# Binding a Rhodobacterales DUF3562 domain-containing protein

Target sequence: MASYVDEVANELAAKALEDEARTGDEKIVDQISEILGTSSQTLQESYMTFIRVRRAEKRARTLLASRADKGSAD

Starting minibinder: SEEEAARRAYVRFMNEASDLADRKQVELLNDEEKKEYAREHFAIIDRYIPELELLDEERRRFVLNSLRNAERVPDDPELKERFREYIRRVQ

Computed backbone of the complex, before any changes:
């Protein structure tokens, strides 16, 4: 079962990246990280791990999407 | 403290490296774009390397894994070797 810390961290990571995509504000991810780090190193590091995971997921999906154009070639 | 500074550098390095890979869409780059990615990554490493050398074993392994993944992106052997030099410094 995921810990409460991991659940909070994951939710914040999702909201931060959604906010960044919507606003173009590239600083929001780091600003949230700094807020968390003043109170809990464990929460901050969990949050940043989920940020990395979600960015990697996006890159994987982008790669798959780019291959859709090639599926009709020939 | 030295430990706190190293931990803060770890968090910032891992975020900046991840953000670069995301912004560049590293899996889609052509040969020249891969070279530029490597050069930008070196600037990130240079900013944090003194503190990264002081990390505990667990965080050090995450940094090394990140550097090894980055080293695979460029095809240029000189750029790959520069990544390997950084890897040796962190090990």
């Amino acid at each position: 079962m995921a810990s409460y810390v991991d659940e909070v961290a994951n939710e914040l990571a999702a909201k931060a990246l959604e906010d960044e995509a919507r606003t173009g504000d590239e600083k929001i991810v780091d600003q949230i990280s700094e807020i968390l780090g003043t109170s809990s190193q464990t929460l901050q590091e969990s949050y940043m791990t989920f940020i990395r995971v979600r960015r990697a997921e996006k890159r994987a999906r982008t790669l798959l999407a780019s291959r859709a154009d090639k599926g009709s070639a020939d | 403290s030295e430990e706190e500074a190293a931990r803060r550098a770890y968090v910032r390095f891992m975020n900046e490296a991840s953000d670069l890979a995301d912004r560049k869409q590293v899996e889609l780059l052509n040969d020249e774009e891969k070279k530029e990615y490597a050069r930008e990554h070196f600037a990130i490493i240079d900013r944090y390397i003194p503190e990264l050398e002081l990390l505990d074993e667990e965080r050090r392994r995450f940094v090394l894994n990140s550097l090894r993944n980055a080293e695979r992106v460029p095809d240029d052997p000189e750029l790959k070797e520069r990544f390997r030099e950084y890897i040796r410094r962190v090990q």

All structures and binding effects here are predicted by computation, not measured in a laboratory.

## 1. Mutant L28K

Problem. The template, meaning the best design so far, is at first the starting minibinder. Its loop residue L28 grazes target T62, L63 and S66. Would you expect L28K to destabilise the complex?

Solution. Yes, the complex is predicted to be less stable. The mutant has no reliable bound arrangement. A charged lysine probably suits the surface around target L63 less well than a nonpolar leucine.

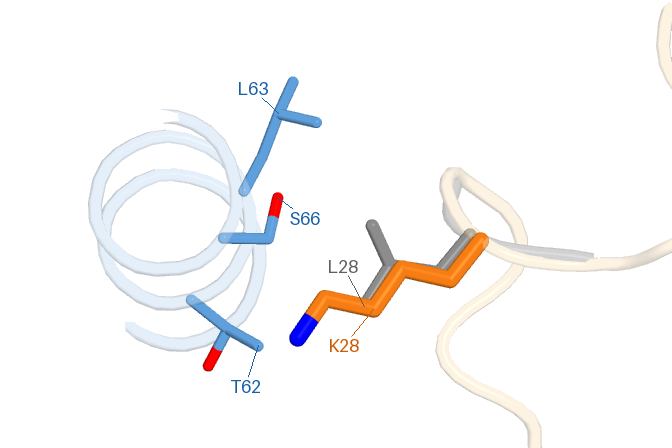
L28K overlaid on the template's pose near target T62, L63 and S66, with the old side chain gray, the new one orange and target residues blue. The close-ups each come from a single predicted structure, whose polar contacts are dashed; a bond that most other predictions lack is treated as absent in the text.

## 2. Mutant R7H

Problem. In binder helix 1, R7 lies against target Q41 and E45, hydrogen-bonds to Q44 and forms a salt bridge with E45. Classify binding after R7H as increased, decreased or unchanged.

Solution. Predicted binding is decreased, and the new contacts are uncertain. Histidine is shorter and mostly neutral, so it may fail to span this polar patch.

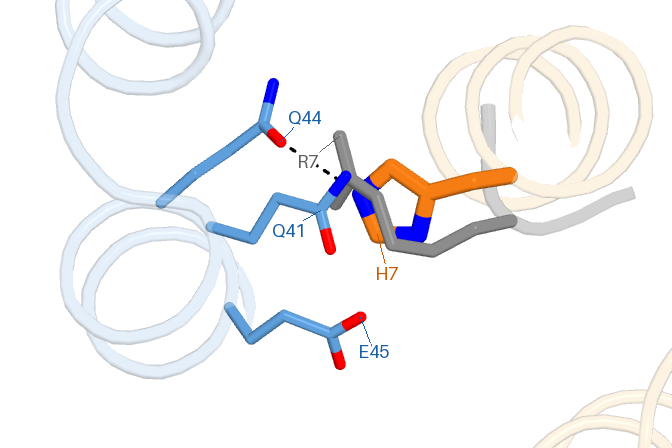
R7H beside target Q41, Q44 and E45.

## 3. Mutant Q25S

Problem. Binder loop residue Q25 makes only slight contact with target T62. How does Q25S stack up against the template?

Solution. It falls behind in predicted binding and cannot be placed with confidence. Serine is still polar, but may be too short to reach target T62.

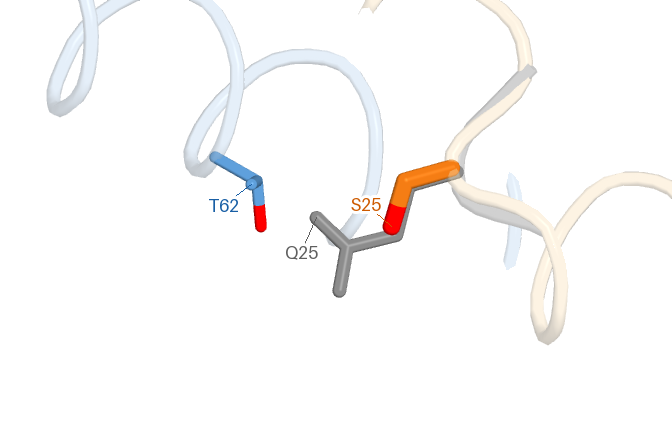
Q25S overlaid on the template's pose near target T62.

## 4. Mutant V26Q

Problem. V26, in the same binder loop, brushes target R59. For V26Q, indicate the direction of any change in binding.

Solution. Downward: computed binding deteriorates. No dependable pose emerges, and the faint original contact does not explain the loss.

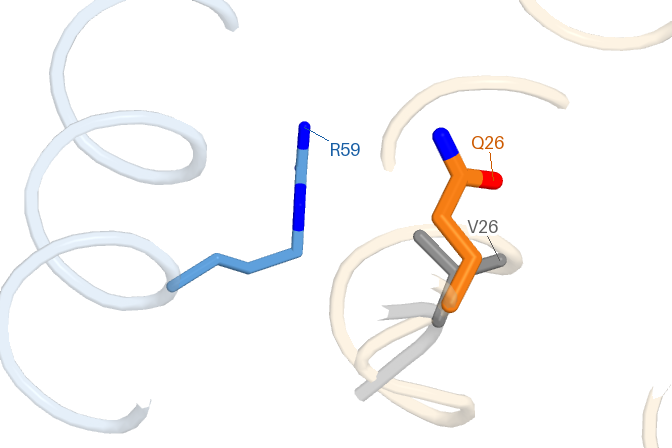
V26Q overlaid on the template's pose near target R59.

## 5. Mutant E27Q

Problem. Binder loop residue E27 rests on target R59 and forms a salt bridge with it. Would E27Q tighten or loosen the grip?

Solution. It is predicted to loosen it, leaving the bound geometry unclear. Glutamine keeps roughly glutamate's shape without its charge, which suggests that the attraction to target R59 matters.

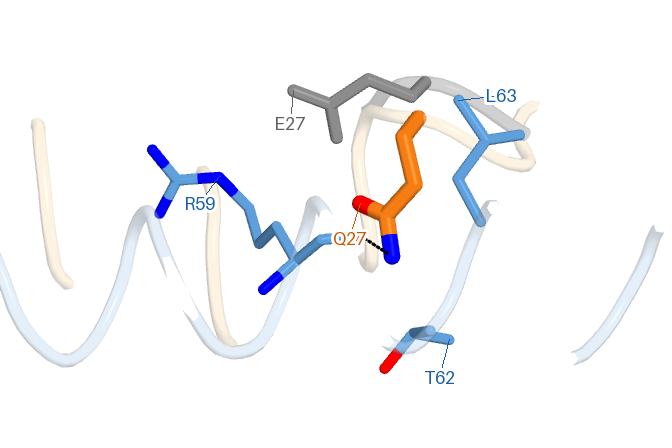
E27Q beside target R59, T62 and L63.

## 6. Mutant N15Y/A21Q

Problem. In binder helix 1, N15 hydrogen-bonds to target D30 and R55 and touches M48, while binder A21 just reaches target R59. Would you expect N15Y/A21Q to destabilise the complex?

Solution. Yes, the modelled complex is destabilised, with no trustworthy pose. A bulky tyrosine may disrupt asparagine's hydrogen bonds, but either replacement could be responsible.

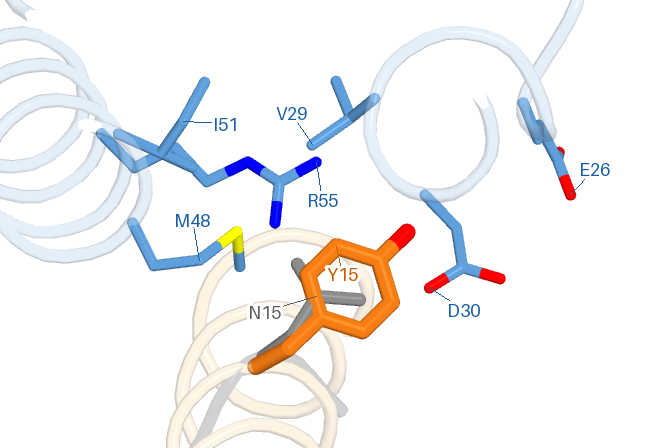
N15Y among target E26, V29, D30, M48, I51 and R55.

## 7. Mutant V11F/N15Q

Problem. On binder helix 1, V11 sits against target Q44, and binder N15 links target D30 and R55. Classify binding after V11F/N15Q as increased, decreased or unchanged.

Solution. Decreased, according to the prediction, and the contacts are unresolved. Phenylalanine could crowd the interface, or glutamine's extra methylene could misplace its amide. The pair cannot distinguish these possibilities.

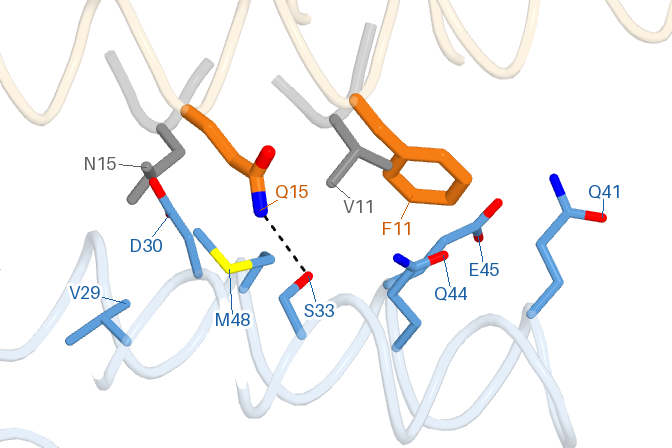
V11F/N15Q among target residues including D30, Q44, E45 and M48.

## 8. Mutant V11L

Problem. Binder V11, which leans on target Q44, is now replaced alone. How does V11L compare with the template?

Solution. It is far ahead in predicted binding and becomes the template. L11 nestles against target Q44, E45 and M48. Elsewhere, binder D22 gains packing with target K58, while binder R7 stops packing against target E45. Leucine probably fills space that valine cannot reach, without the bulk of an aromatic ring, and it also favors a helix more.

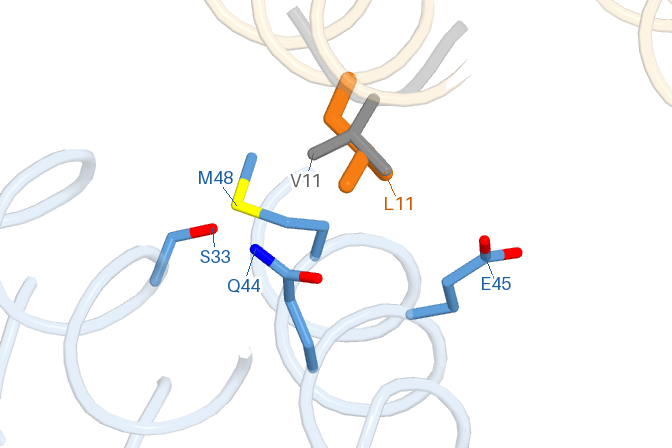
V11L beside target S33, Q44, E45 and M48.

## 9. Mutant L28K on the V11L template

Problem. In this template, binder loop residue L28 packs against target L63. In which direction, if any, does L28K move binding?

Solution. Sharply downward in the prediction, with no credible placement. Lysine fares poorly on both templates, supporting the inference that this spot prefers a nonpolar side chain.

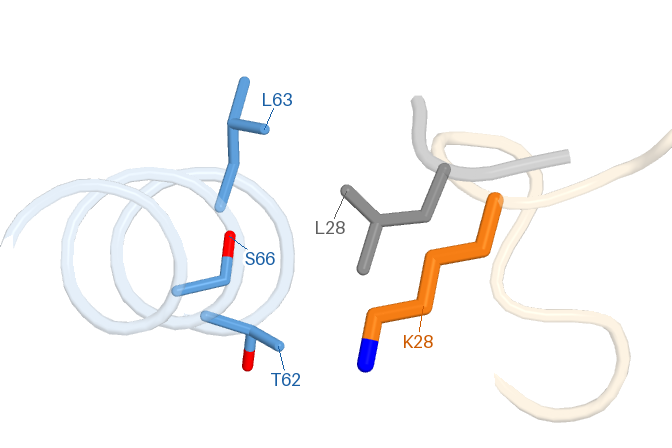
L28K beside target T62, L63 and S66.

## 10. Mutant N15M

Problem. Binder N15 contacts target M48 and hydrogen-bonds to D30 and R55, the latter also through its backbone. Would N15M tighten or loosen the grip?

Solution. The modelled grip loosens greatly. M15 lies against target M48 and I51, but the hydrogen bonds disappear. Binder R12 also loses its salt bridge to target E34, and binder D19 no longer packs against target R55 or sits close to E20. Nonpolar contact apparently cannot make up for asparagine's polar network.

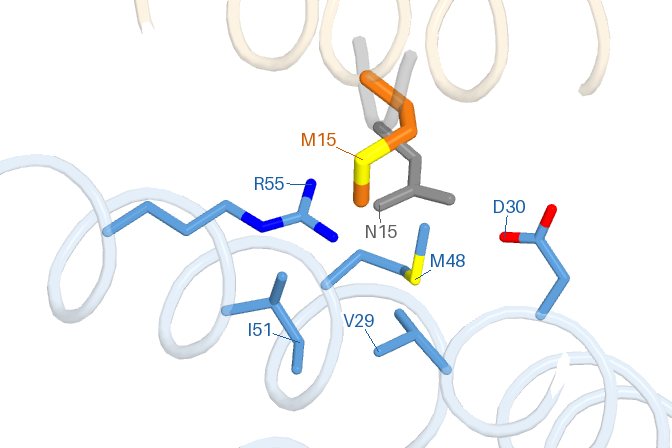
N15M among target V29, D30, M48, I51 and R55.

## 11. Mutant M14K/Q25A

Problem. M14 in binder helix 1 lies along target R52. Binder loop residue Q25 now touches and hydrogen-bonds to target T62. Would you expect M14K/Q25A to destabilise the complex?

Solution. Yes, a large loss of stability is predicted, and the pose is uncertain. Lysine would bring positive charge near target R52, while alanine has no side-chain group to hydrogen-bond with T62. Either or both may contribute.

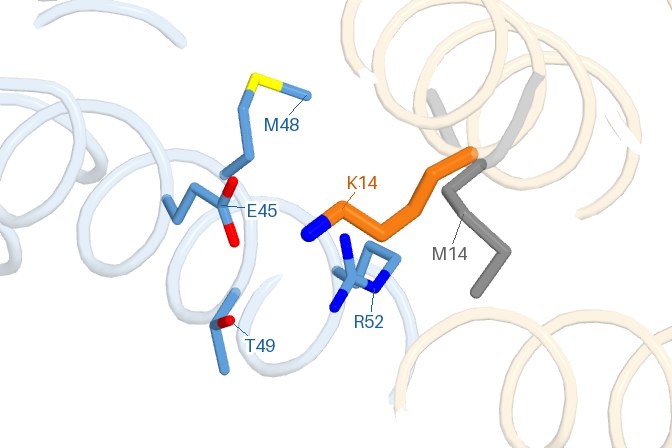
M14K overlaid on the template's pose near target E45, M48, T49 and R52.

## 12. Mutant D19L/D22K

Problem. In binder helix 1, D19 forms a salt bridge with target R55 but lies near the like-charged E20. Binder D22 rests against target R55 and K58, pairing with the latter's charge. Classify binding after D19L/D22K as increased, decreased or unchanged.

Solution. Computed binding is greatly decreased, with no reliable contacts to inspect. Reversing the charge beside target K58 is a plausible cause, although D22K is not tested alone.

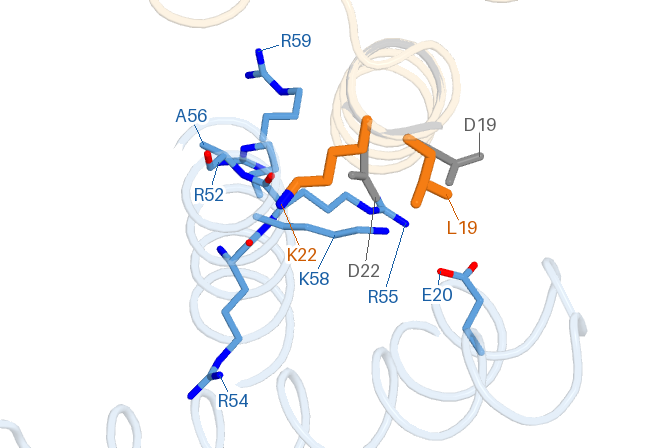
D19L/D22K overlaid on the template's pose near target residues including E20, R55, K58 and R59.

## 13. Mutant R12Y

Problem. R12 in binder helix 1 forms a salt bridge with target E34. How does R12Y stack up against the template?

Solution. It trails far behind in predicted binding. Y12 hydrogen-bonds to target E34, and the salt bridge between binder R23 and target E26 is lost. A neutral ring seems a poor substitute for positive charge beside this acidic surface.

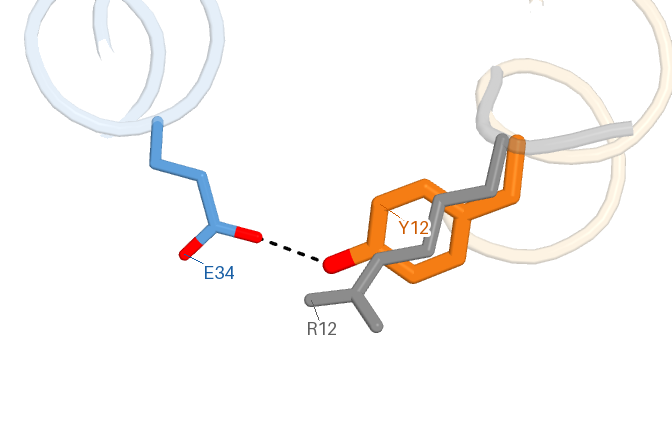
R12Y beside target E34.

## 14. Mutant D19R

Problem. Binder D19 packs and pairs with target R55, close to target E20. For D19R, indicate the direction of any change in binding.

Solution. Upward: predicted binding improves, and D19R joins V11L in the template. R19 forms salt bridges with target E20 and E26, hydrogen-bonds to the E26 backbone, and lies against E26 and R55. Binder N15 gains contact with target V29, and binder D22 with target R59. Packing is lost between binder S18 and target R52, and between binder E27 and target R59. Engaging the glutamates probably outweighs the new repulsion from target R55.

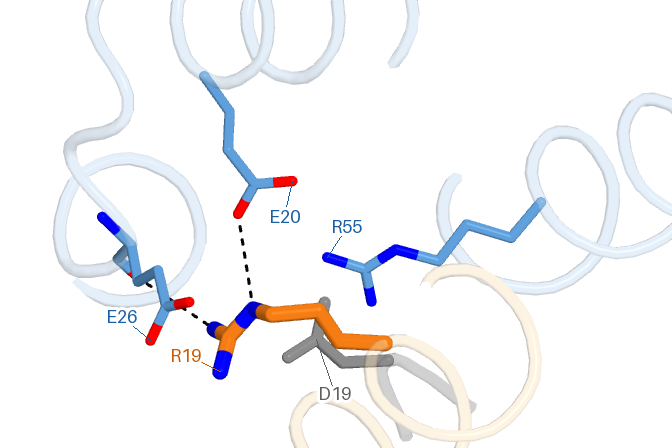
D19R beside target E20, E26 and R55.

## 15. Mutant A5E/R12K

Problem. In binder helix 1, A5 has no lasting target contact, while R12 pairs with target E34. Would A5E/R12K tighten or loosen the grip?

Solution. Neither, likely: predicted binding is about level, and the template stays. E5 makes no steady contact, and K12 only skims target D30 and E34. Taken with R12Y, this suggests that positive charge matters more than a particular salt bridge, though A5E could mask an effect.

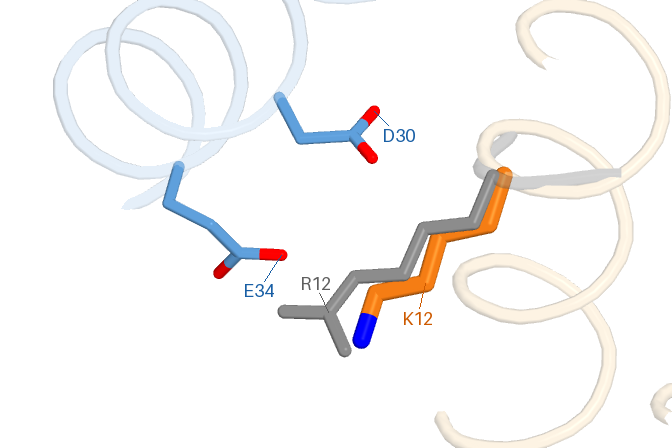
R12K beside target D30 and E34.

## 16. Mutant E58R/V63I

Problem. E58 and V63 lie in binder helix 3, and neither consistently touches the target. Would you expect E58R/V63I to destabilise the complex?

Solution. No, the complex is predicted to be stabilised, and both replacements are kept. R58 forms a salt bridge with target E45, binder I63 has no steady target contact, and binder R12 gains packing against target D30. The new charge pair is a plausible explanation, but neither replacement is isolated.

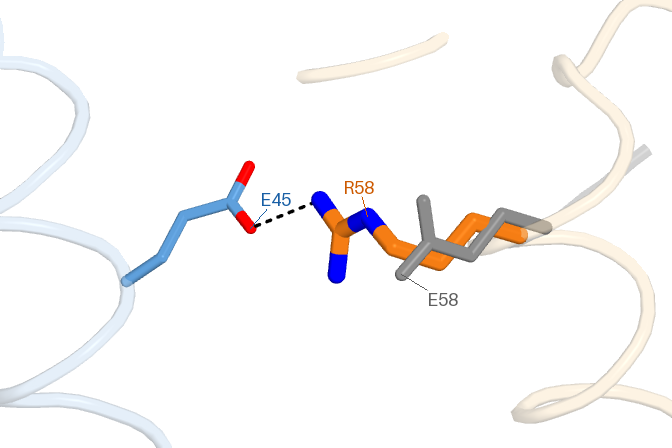
E58R beside target E45.

## What this target wants from a binder

The best design overall carries V11L/D19R/E58R/V63I. It is predicted to bind far better than the start, with a confidently modelled interface.

Final sequence: SEEEAARRAYLRFMNEASRLADRKQVELLNDEEKKEYAREHFAIIDRYIPELELLDERRRRFILNSLRNAERVPDDPELKERFREYIRRVQ

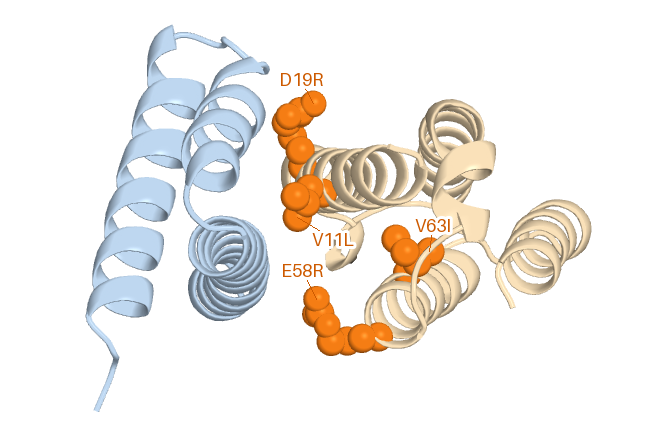
The final complex, with the target pale blue, the binder pale orange and the side chains of V11L/D19R/E58R/V63I as orange spheres.

The predictions favor an interface carried mainly by binder helix 1. Single replacements support a long, polar R7 near target Q41 and Q44, an aliphatic L11 against target Q44 and M48, and a compact N15 amide linking target D30 and R55. They also favor positive charge at binder position 12, facing target D30 and E34, and arginine at 19, reaching target E20 and E26.

In the binder loop, they favor Q25 beside target T62, an acidic E27 beside target R59 and a nonpolar L28 against target L63. Valine is preferred to glutamine at binder position 26, for unclear reasons. Support for binder M14 on target R52, binder D22 near target K58 and binder R58 near target E45 comes only from paired replacements.

The predictions argue against trading binder N15's hydrogen bonds for nonpolar bulk, neutralising positions 12 or 27, shortening positions 7 or 25, and placing lysine at 28.